# Reshaping a nanobody loop against an AP2-like domain

The starting design was a 124-residue nanobody that lay with its third complementarity-determining region (CDR3) across the strands and an adjoining loop of its target, an AP2-like DNA-binding integrase domain-containing protein from Roseibacillus ishigakijimensis. All structures and binding effects described here were computed, and none was measured.

Target sequence: MKSKPNLTRFTYETAAFEGWRLCISRGGKTFTKYYSDKQFGGPRQSLAAAESKLAALKDLLENSRKMNGKLTQTTIRKAEKLLKEG

Starting nanobody sequence: QVQLVESGGGLVQAGGSLTLSCVASGRTFSDYSFGWFRQAPGKEREFVAAISRSGGRTNYADSVKGRFTISRDDAKNTVYLQMNSLKPEETAVYYCAAVDVDVWGGSEDYYDYWGQGTQVTVSS

A model of the two together, with the target as the first chain:
Amino acid sequence: MKSKPNLTRFTYETAAFEGWRLCISRGGKTFTKYYSDKQFGGPRQSLAAAESKLAALKDLLENSRKMNGKLTQTTIRKAEKLLKEG
Amino acid sequence: QVQLVESGGGLVQAGGSLTLSCVASGRTFSDYSFGWFRQAPGKEREFVAAISRSGGRTNYADSVKGRFTISRDDAKNTVYLQMNSLKPEETAVYYCAAVDVDVWGGSEDYYDYWGQGTQVTVSS
């Protein structure tokens, strides 16, 4: 399985982790979450979880108001809470 | 929030040697895996070498195996690339890269933090 925008694939061949990393930056802030294959029941399941969260996070960040090119604290708090859910 | 600064680049004759250094600051050095990449004019950036968080695993591009050695000195917060038997085609800007996952793979996508690069020029 290959990495795609905002979703990096790791395997035990060259890492001590097998799963996906979600990583997205907006307004000077970076949001990161790891999705383990073991935790989610396989590489397709961990990918599906990461893709679902990425889509939700993009929607939140793209619809948020920015101040001076930066995210508001309210938006950052909402994004961080969204990442914790699921 | 880790900052990386490369140094040690310069002009060297073919067959010569250089040691590159990458000093990391801003976060705990031992949490990071590191890689060296290079980009020659008009080419895509390519993998050179990688070292895991513990230093127990390394990986090298086939073109540099046996001539280049990556190492880390956690006491000095520094990653090294020893380059021996340099060839003119190894003229490039060399970049240090880091990530807080234990990796030794050569994909650029693994690495979140990048230095500014240091120029290495190998003359015939």

Residues are numbered sequentially along each chain, without an antibody numbering scheme.

On the target's strands, binder Val101 rested against Phe10 and Tyr34. Binder Val103 lay against target Phe10 and Ala15. Binder Asp102, Trp104 and Gly105 followed the target's loop, forming hydrogen bonds with its backbone at Glu13, Thr14 and Ala16. Farther along CDR3, Tyr110 contacted target Phe10 and Thr14. The target's Arg21 hydrogen-bonded to the backbone of binder Asp109 and Tyr110 and formed a salt bridge with binder Asp112.

## The target's loop and the neighbouring strands

Round 1 combined p.Asp102Asn with p.Gly105Ser, and the predicted affinity fell far short of that of the starting design. Binder Asp102 had packed against target Ala16 and paired with its backbone, while binder Gly105 had paired with the backbone of target Thr14. The variant could not be placed reliably on the target. Such pairing depends on loop shape, and glycine allows conformations that other residues resist, so the loop may have been distorted. Neither edit could be blamed individually.

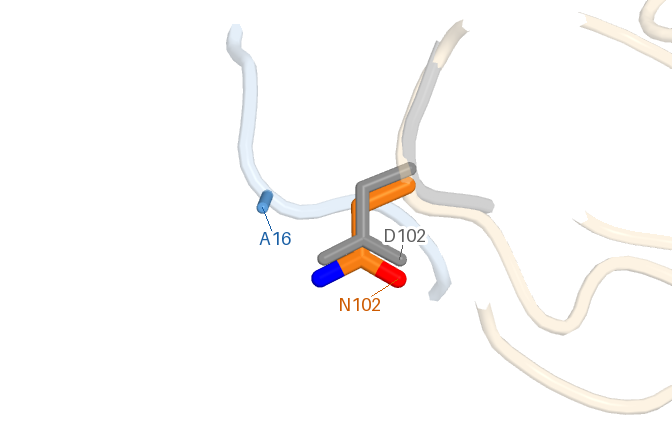
The binder edit p.Asp102Asn beside target Ala16, with the old side chain in gray, the new one in orange and the target in blue. These views use one predicted model apiece and draw its polar contacts as dashes; a bond that most other predictions lack is treated as absent in the text.

In round 2, incorporating p.Gly105Tyr and p.Tyr110Ser was predicted to reduce affinity sharply. No dependable binding geometry emerged. One edit put a large ring where the binder's glycine had met the backbone of target Thr14. The other removed a ring that had lain on target Phe10 and hydrogen-bonded to Thr14. Crowding at the first site or an empty space at the second could have been responsible.

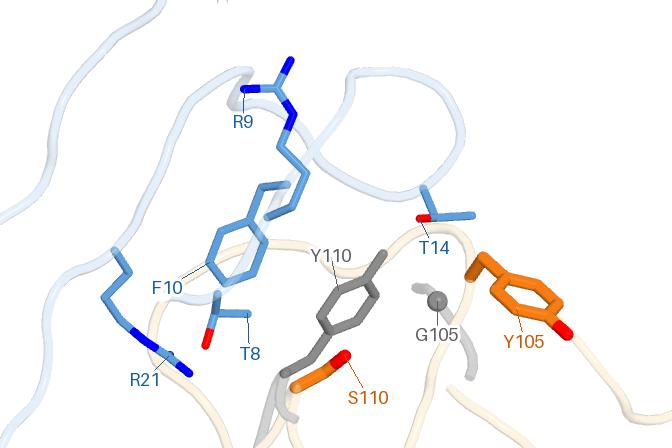
The edits p.Tyr110Ser and p.Gly105Tyr, overlaid on the earlier pose, with target Thr8, Arg9, Phe10, Thr14 and Arg21.

Round 3 tried p.Trp104Ile with p.Tyr110Asn, and modelled binding dropped steeply. Binder Trp104 had covered target Thr14 and Ala15 and hydrogen-bonded to the backbone of Glu13 and Thr14. Isoleucine offers less surface and has no side-chain donor, while asparagine lacks the reach of the tyrosine it replaced. With both aromatic residues gone, the nanobody's position was uncertain, and the two effects could not be separated.

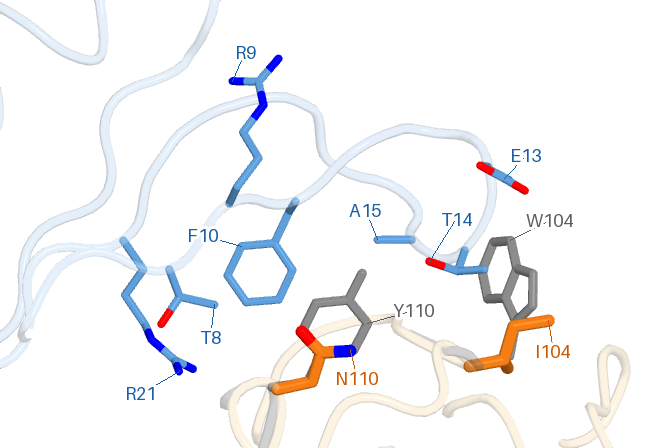
The edits p.Tyr110Asn and p.Trp104Ile, overlaid on the earlier pose, with target Thr8 to Phe10, Glu13 to Ala15, and Arg21.

## The margins of the interface

In round 4, the predicted affinity conferred by p.Asp100Pro and p.Asp109Tyr trailed that of the best design so far, still the starting nanobody. Binder Asp100 had only grazed target Tyr34, and binder Asp109 had engaged target Arg21 through its backbone. The variant had no well-defined placement. Proline may have constrained the base of CDR3, or tyrosine may have been too bulky for its site.

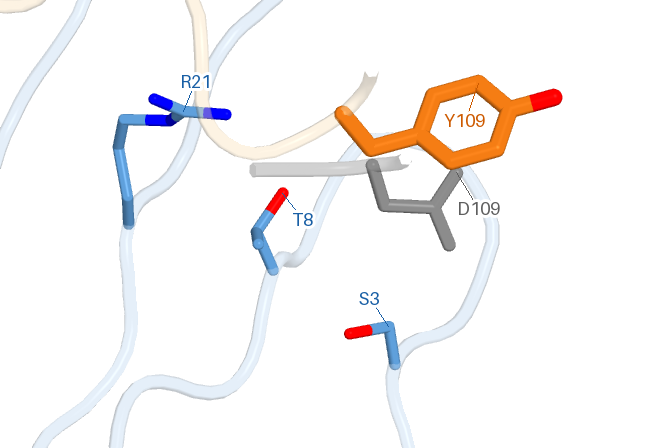
The edit p.Asp109Tyr with target Ser3, Thr8 and Arg21.

In round 5, incorporating p.Asp100Ser was not expected to alter affinity appreciably. Like the aspartate, the serine merely brushed target Tyr34. The negative charge at this position therefore seemed dispensable, although removing it brought no advantage and the edit was not kept.

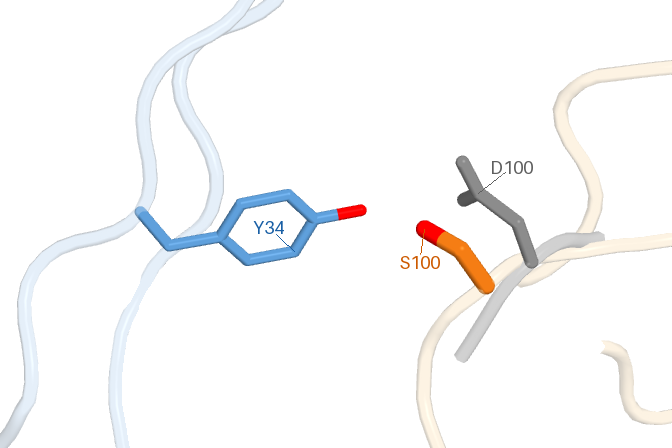
The edit p.Asp100Ser beside target Tyr34.

Round 6 tried p.Asp109Asn, and modelled binding held steady. The backbone hydrogen bond to target Arg21 survived, as is reasonable for a bond that does not use the binder's side chain. Binder Trp104 also gained contact with target Ala16, without an evident benefit. The starting design was retained.

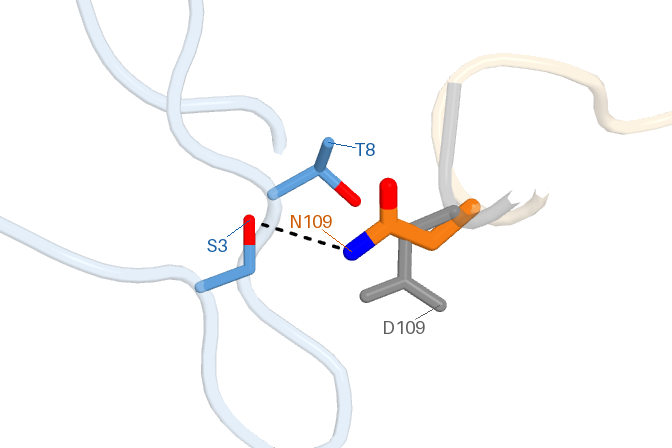
The edit p.Asp109Asn with target Ser3 and Thr8.

## Around target Phe10, Ala16 and Arg21

The predicted affinity conferred by p.Tyr110Arg in round 7 was below that of the best design so far. The tyrosine had packed against target Phe10 and made hydrogen bonds to Thr14 and, through its backbone, Arg21. The arginine variant found no convincing position. Arginine is long and can donate hydrogen bonds, but it probably made a poor substitute for the ring, and it would have brought positive charge near target Arg21.

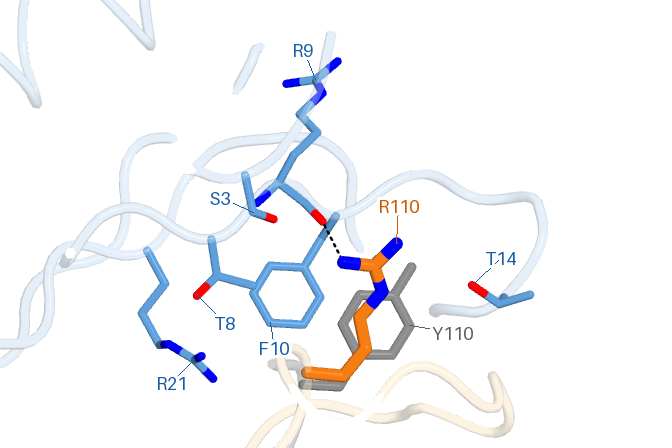
The edit p.Tyr110Arg with target Ser3, Thr8, Arg9, Phe10, Thr14 and Arg21.

Incorporating p.Asp109Lys in round 8 left predicted affinity essentially unchanged, and the edit was set aside. The backbone hydrogen bond to target Arg21 again persisted. Since aspartate, asparagine and lysine performed alike, charge appeared to matter little at binder position 109.

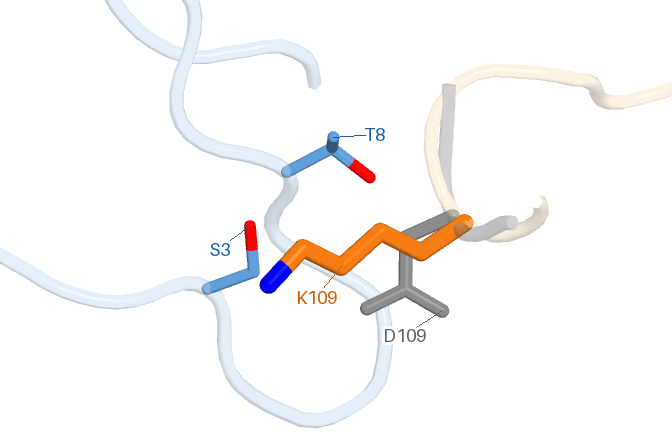
The edit p.Asp109Lys with target Ser3 and Thr8.

Round 9 tried p.Ser107Asn, and computed binding stayed about level. The serine had made no consistent contact with the target, and the longer asparagine only skimmed target Ser3. Such a marginal contact presumably added little, and the edit was not adopted.

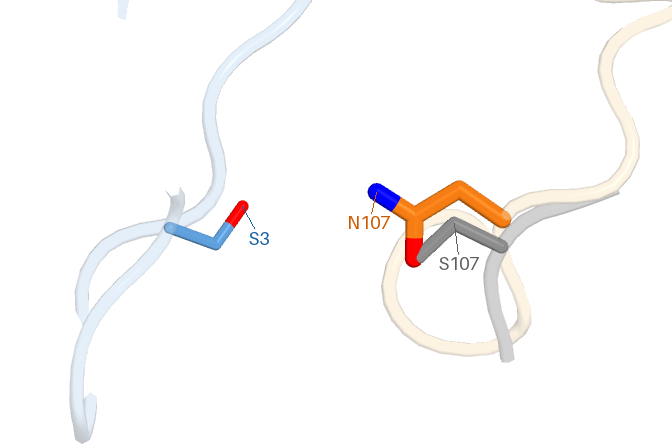
The edit p.Ser107Asn beside target Ser3.

In round 10, the predicted affinity conferred by p.Tyr110Asn alone lay far below that of the best design so far, and the variant could not be positioned with confidence. A short amide was unlikely both to cover target Phe10 and to reach Thr14 as tyrosine had. This edit was thus sufficient for a loss like that of round 3, which left the effect of p.Trp104Ile unknown.

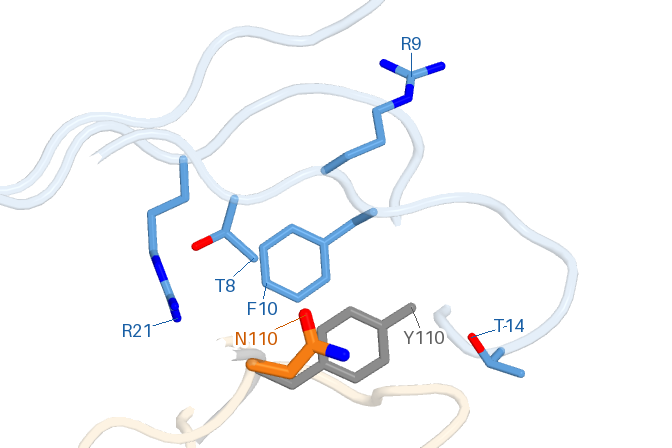
The edit p.Tyr110Asn, overlaid on the earlier pose, with target Thr8, Arg9, Phe10, Thr14 and Arg21.

In round 11, incorporating p.Asp102Leu was predicted to reduce affinity. The aspartate had packed against target Ala16 and paired with its backbone, whereas the leucine variant had no reliable arrangement on the target. Leucine might seem a natural partner for alanine, and the contacts did not explain the loss. Aspartate may have helped to shape the binder's loop.

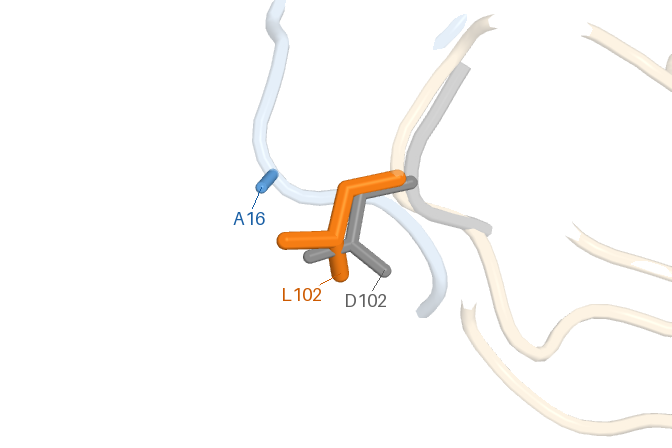
The edit p.Asp102Leu beside target Ala16.

Round 12 tried p.Asp112Asn, and modelled binding rose. The salt bridge to target Arg21 gave way to packing against the same residue. Elsewhere, binder Trp104 gained contact with target Ala16, and binder Asp109 formed a hydrogen bond to target Ser3. A carboxylate is costly to strip of water, and the salt bridge may not have repaid that cost. This variant became the best design so far.

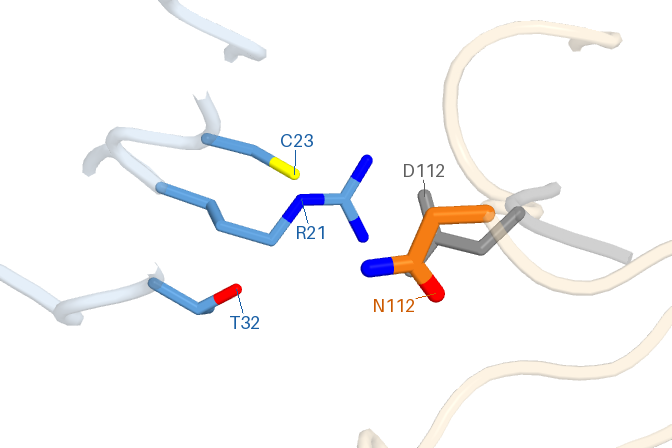
The edit p.Asp112Asn with target Arg21, Cys23 and Thr32.

In round 13, the predicted affinity conferred by p.Tyr110Met trailed that of the new Asn112 design by a wide margin. The binding geometry again became uncertain. Methionine is hydrophobic, but it has neither a flat ring to lay on target Phe10 nor a hydroxyl to offer Thr14. Positively charged, polar and nonpolar replacements had now all fared worse, suggesting that the site favored tyrosine's particular combination of shape and hydrogen bonding.

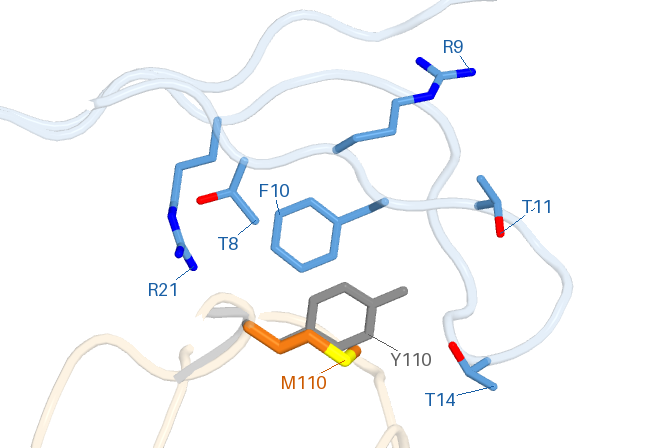
The edit p.Tyr110Met, overlaid on the earlier pose, with target Thr8 to Thr11, Thr14 and Arg21.

## The face of the target's strands

In round 14, incorporating p.Val101Leu and p.Asp109Gln was predicted to boost affinity. In the Asn112 design, binder Val101 lay against target Phe10, Phe17 and Tyr34, and leucine met the same three rings. Binder Gln109 kept the backbone bond to target Arg21 but lost the bond to Ser3. Binder Gln1, in the framework, came to rest on target Thr30 and bonded to its backbone. Binder Trp104 regained its bond to the backbone of target Glu13, while binder Val103 lost contact with target Ala15.

The larger leucine may have filled the aromatic patch more fully, but neither edit was tested alone, so the gain belonged to the pair. Both were carried forward.

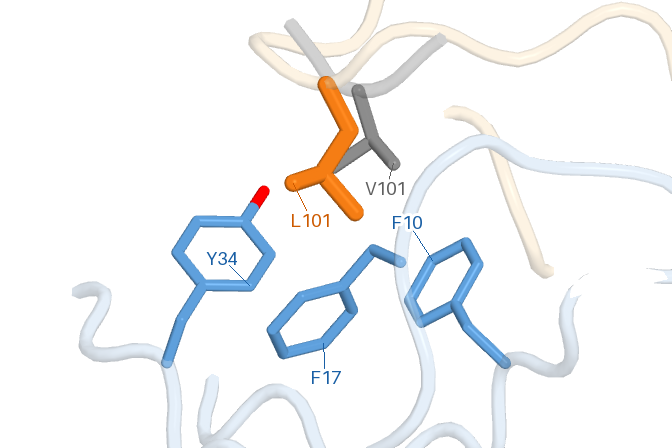
The edit p.Val101Leu with target Phe10, Phe17 and Tyr34.

Round 15 tried p.Asn112Ile, and modelled binding rose substantially. The asparagine by then lay against target Arg21 and Cys23, and isoleucine kept both partners, while binder Tyr110 gained contact with target Thr8. Cysteine and the aliphatic stem of arginine present a largely nonpolar surface. That would account for the order of preference at this position, from charged aspartate through neutral asparagine to hydrophobic isoleucine. The edit joined the best design so far.

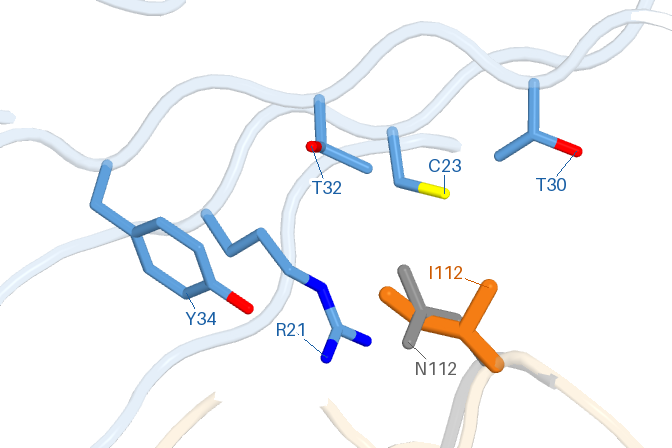
The edit p.Asn112Ile with target Arg21, Cys23, Thr30, Thr32 and Tyr34.

In round 16, the predicted affinity conferred by p.Leu101Gly was lower than that of the best design so far. Leucine had touched target Phe10, Phe17 and Tyr34, whereas glycine made no lasting contact. Binder Tyr110 gained packing against target Thr14, but this apparently did not compensate for uncovering the aromatic patch. Leucine was retained.

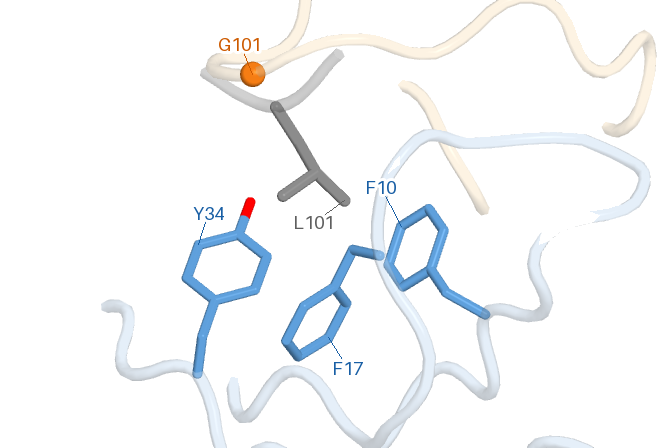
The edit p.Leu101Gly with target Phe10, Phe17 and Tyr34.

## The assembled interface

The best design overall came from round 15 and differed from the start by p.Val101Leu, p.Asp109Gln and p.Asp112Ile. Its predicted binding was far stronger, and its interface was modelled with confidence. In that model, binder Asp100 packed against and hydrogen-bonded to target Tyr34. Binder Arg27, in CDR1, lay near target Lys29, a pairing of like charges that no round tested.

Final nanobody sequence: QVQLVESGGGLVQAGGSLTLSCVASGRTFSDYSFGWFRQAPGKEREFVAAISRSGGRTNYADSVKGRFTISRDDAKNTVYLQMNSLKPEETAVYYCAAVDLDVWGGSEQYYIYWGQGTQVTVSS

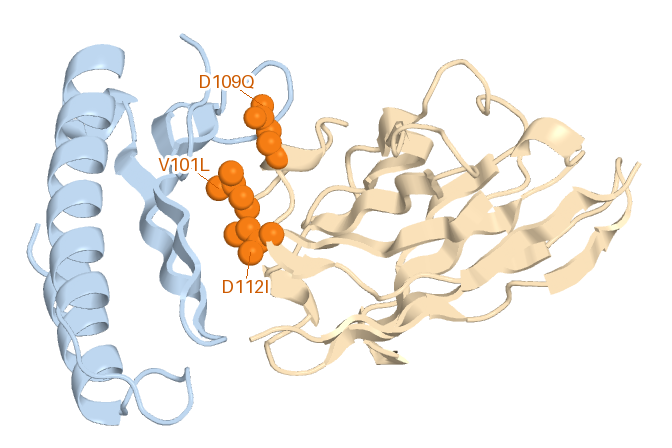
The whole final complex, with the target in pale blue, the binder in pale orange and the side chains that differ from the start as orange spheres.

The predictions favored a binder that covered the target's strands with nonpolar side chains while pairing with the backbone of its loop. Binder position 112 did best with hydrophobic isoleucine against target Arg21 and Cys23, even at the expense of a salt bridge. Position 101 called for an aliphatic side chain, leucine in the best design, against target Phe10, Phe17 and Tyr34. Position 110 called for tyrosine, spanning target Phe10 and Thr14.

Along the target's loop, the predictions supported keeping binder Asp102, Trp104 and Gly105, although the latter two were changed only alongside other edits. Binder positions 100, 107 and 109 tolerated the polar replacements tried singly. The changes to avoid were replacing Tyr110, putting leucine at 102, removing the side chain at 101, and combining proline at 100 with tyrosine at 109.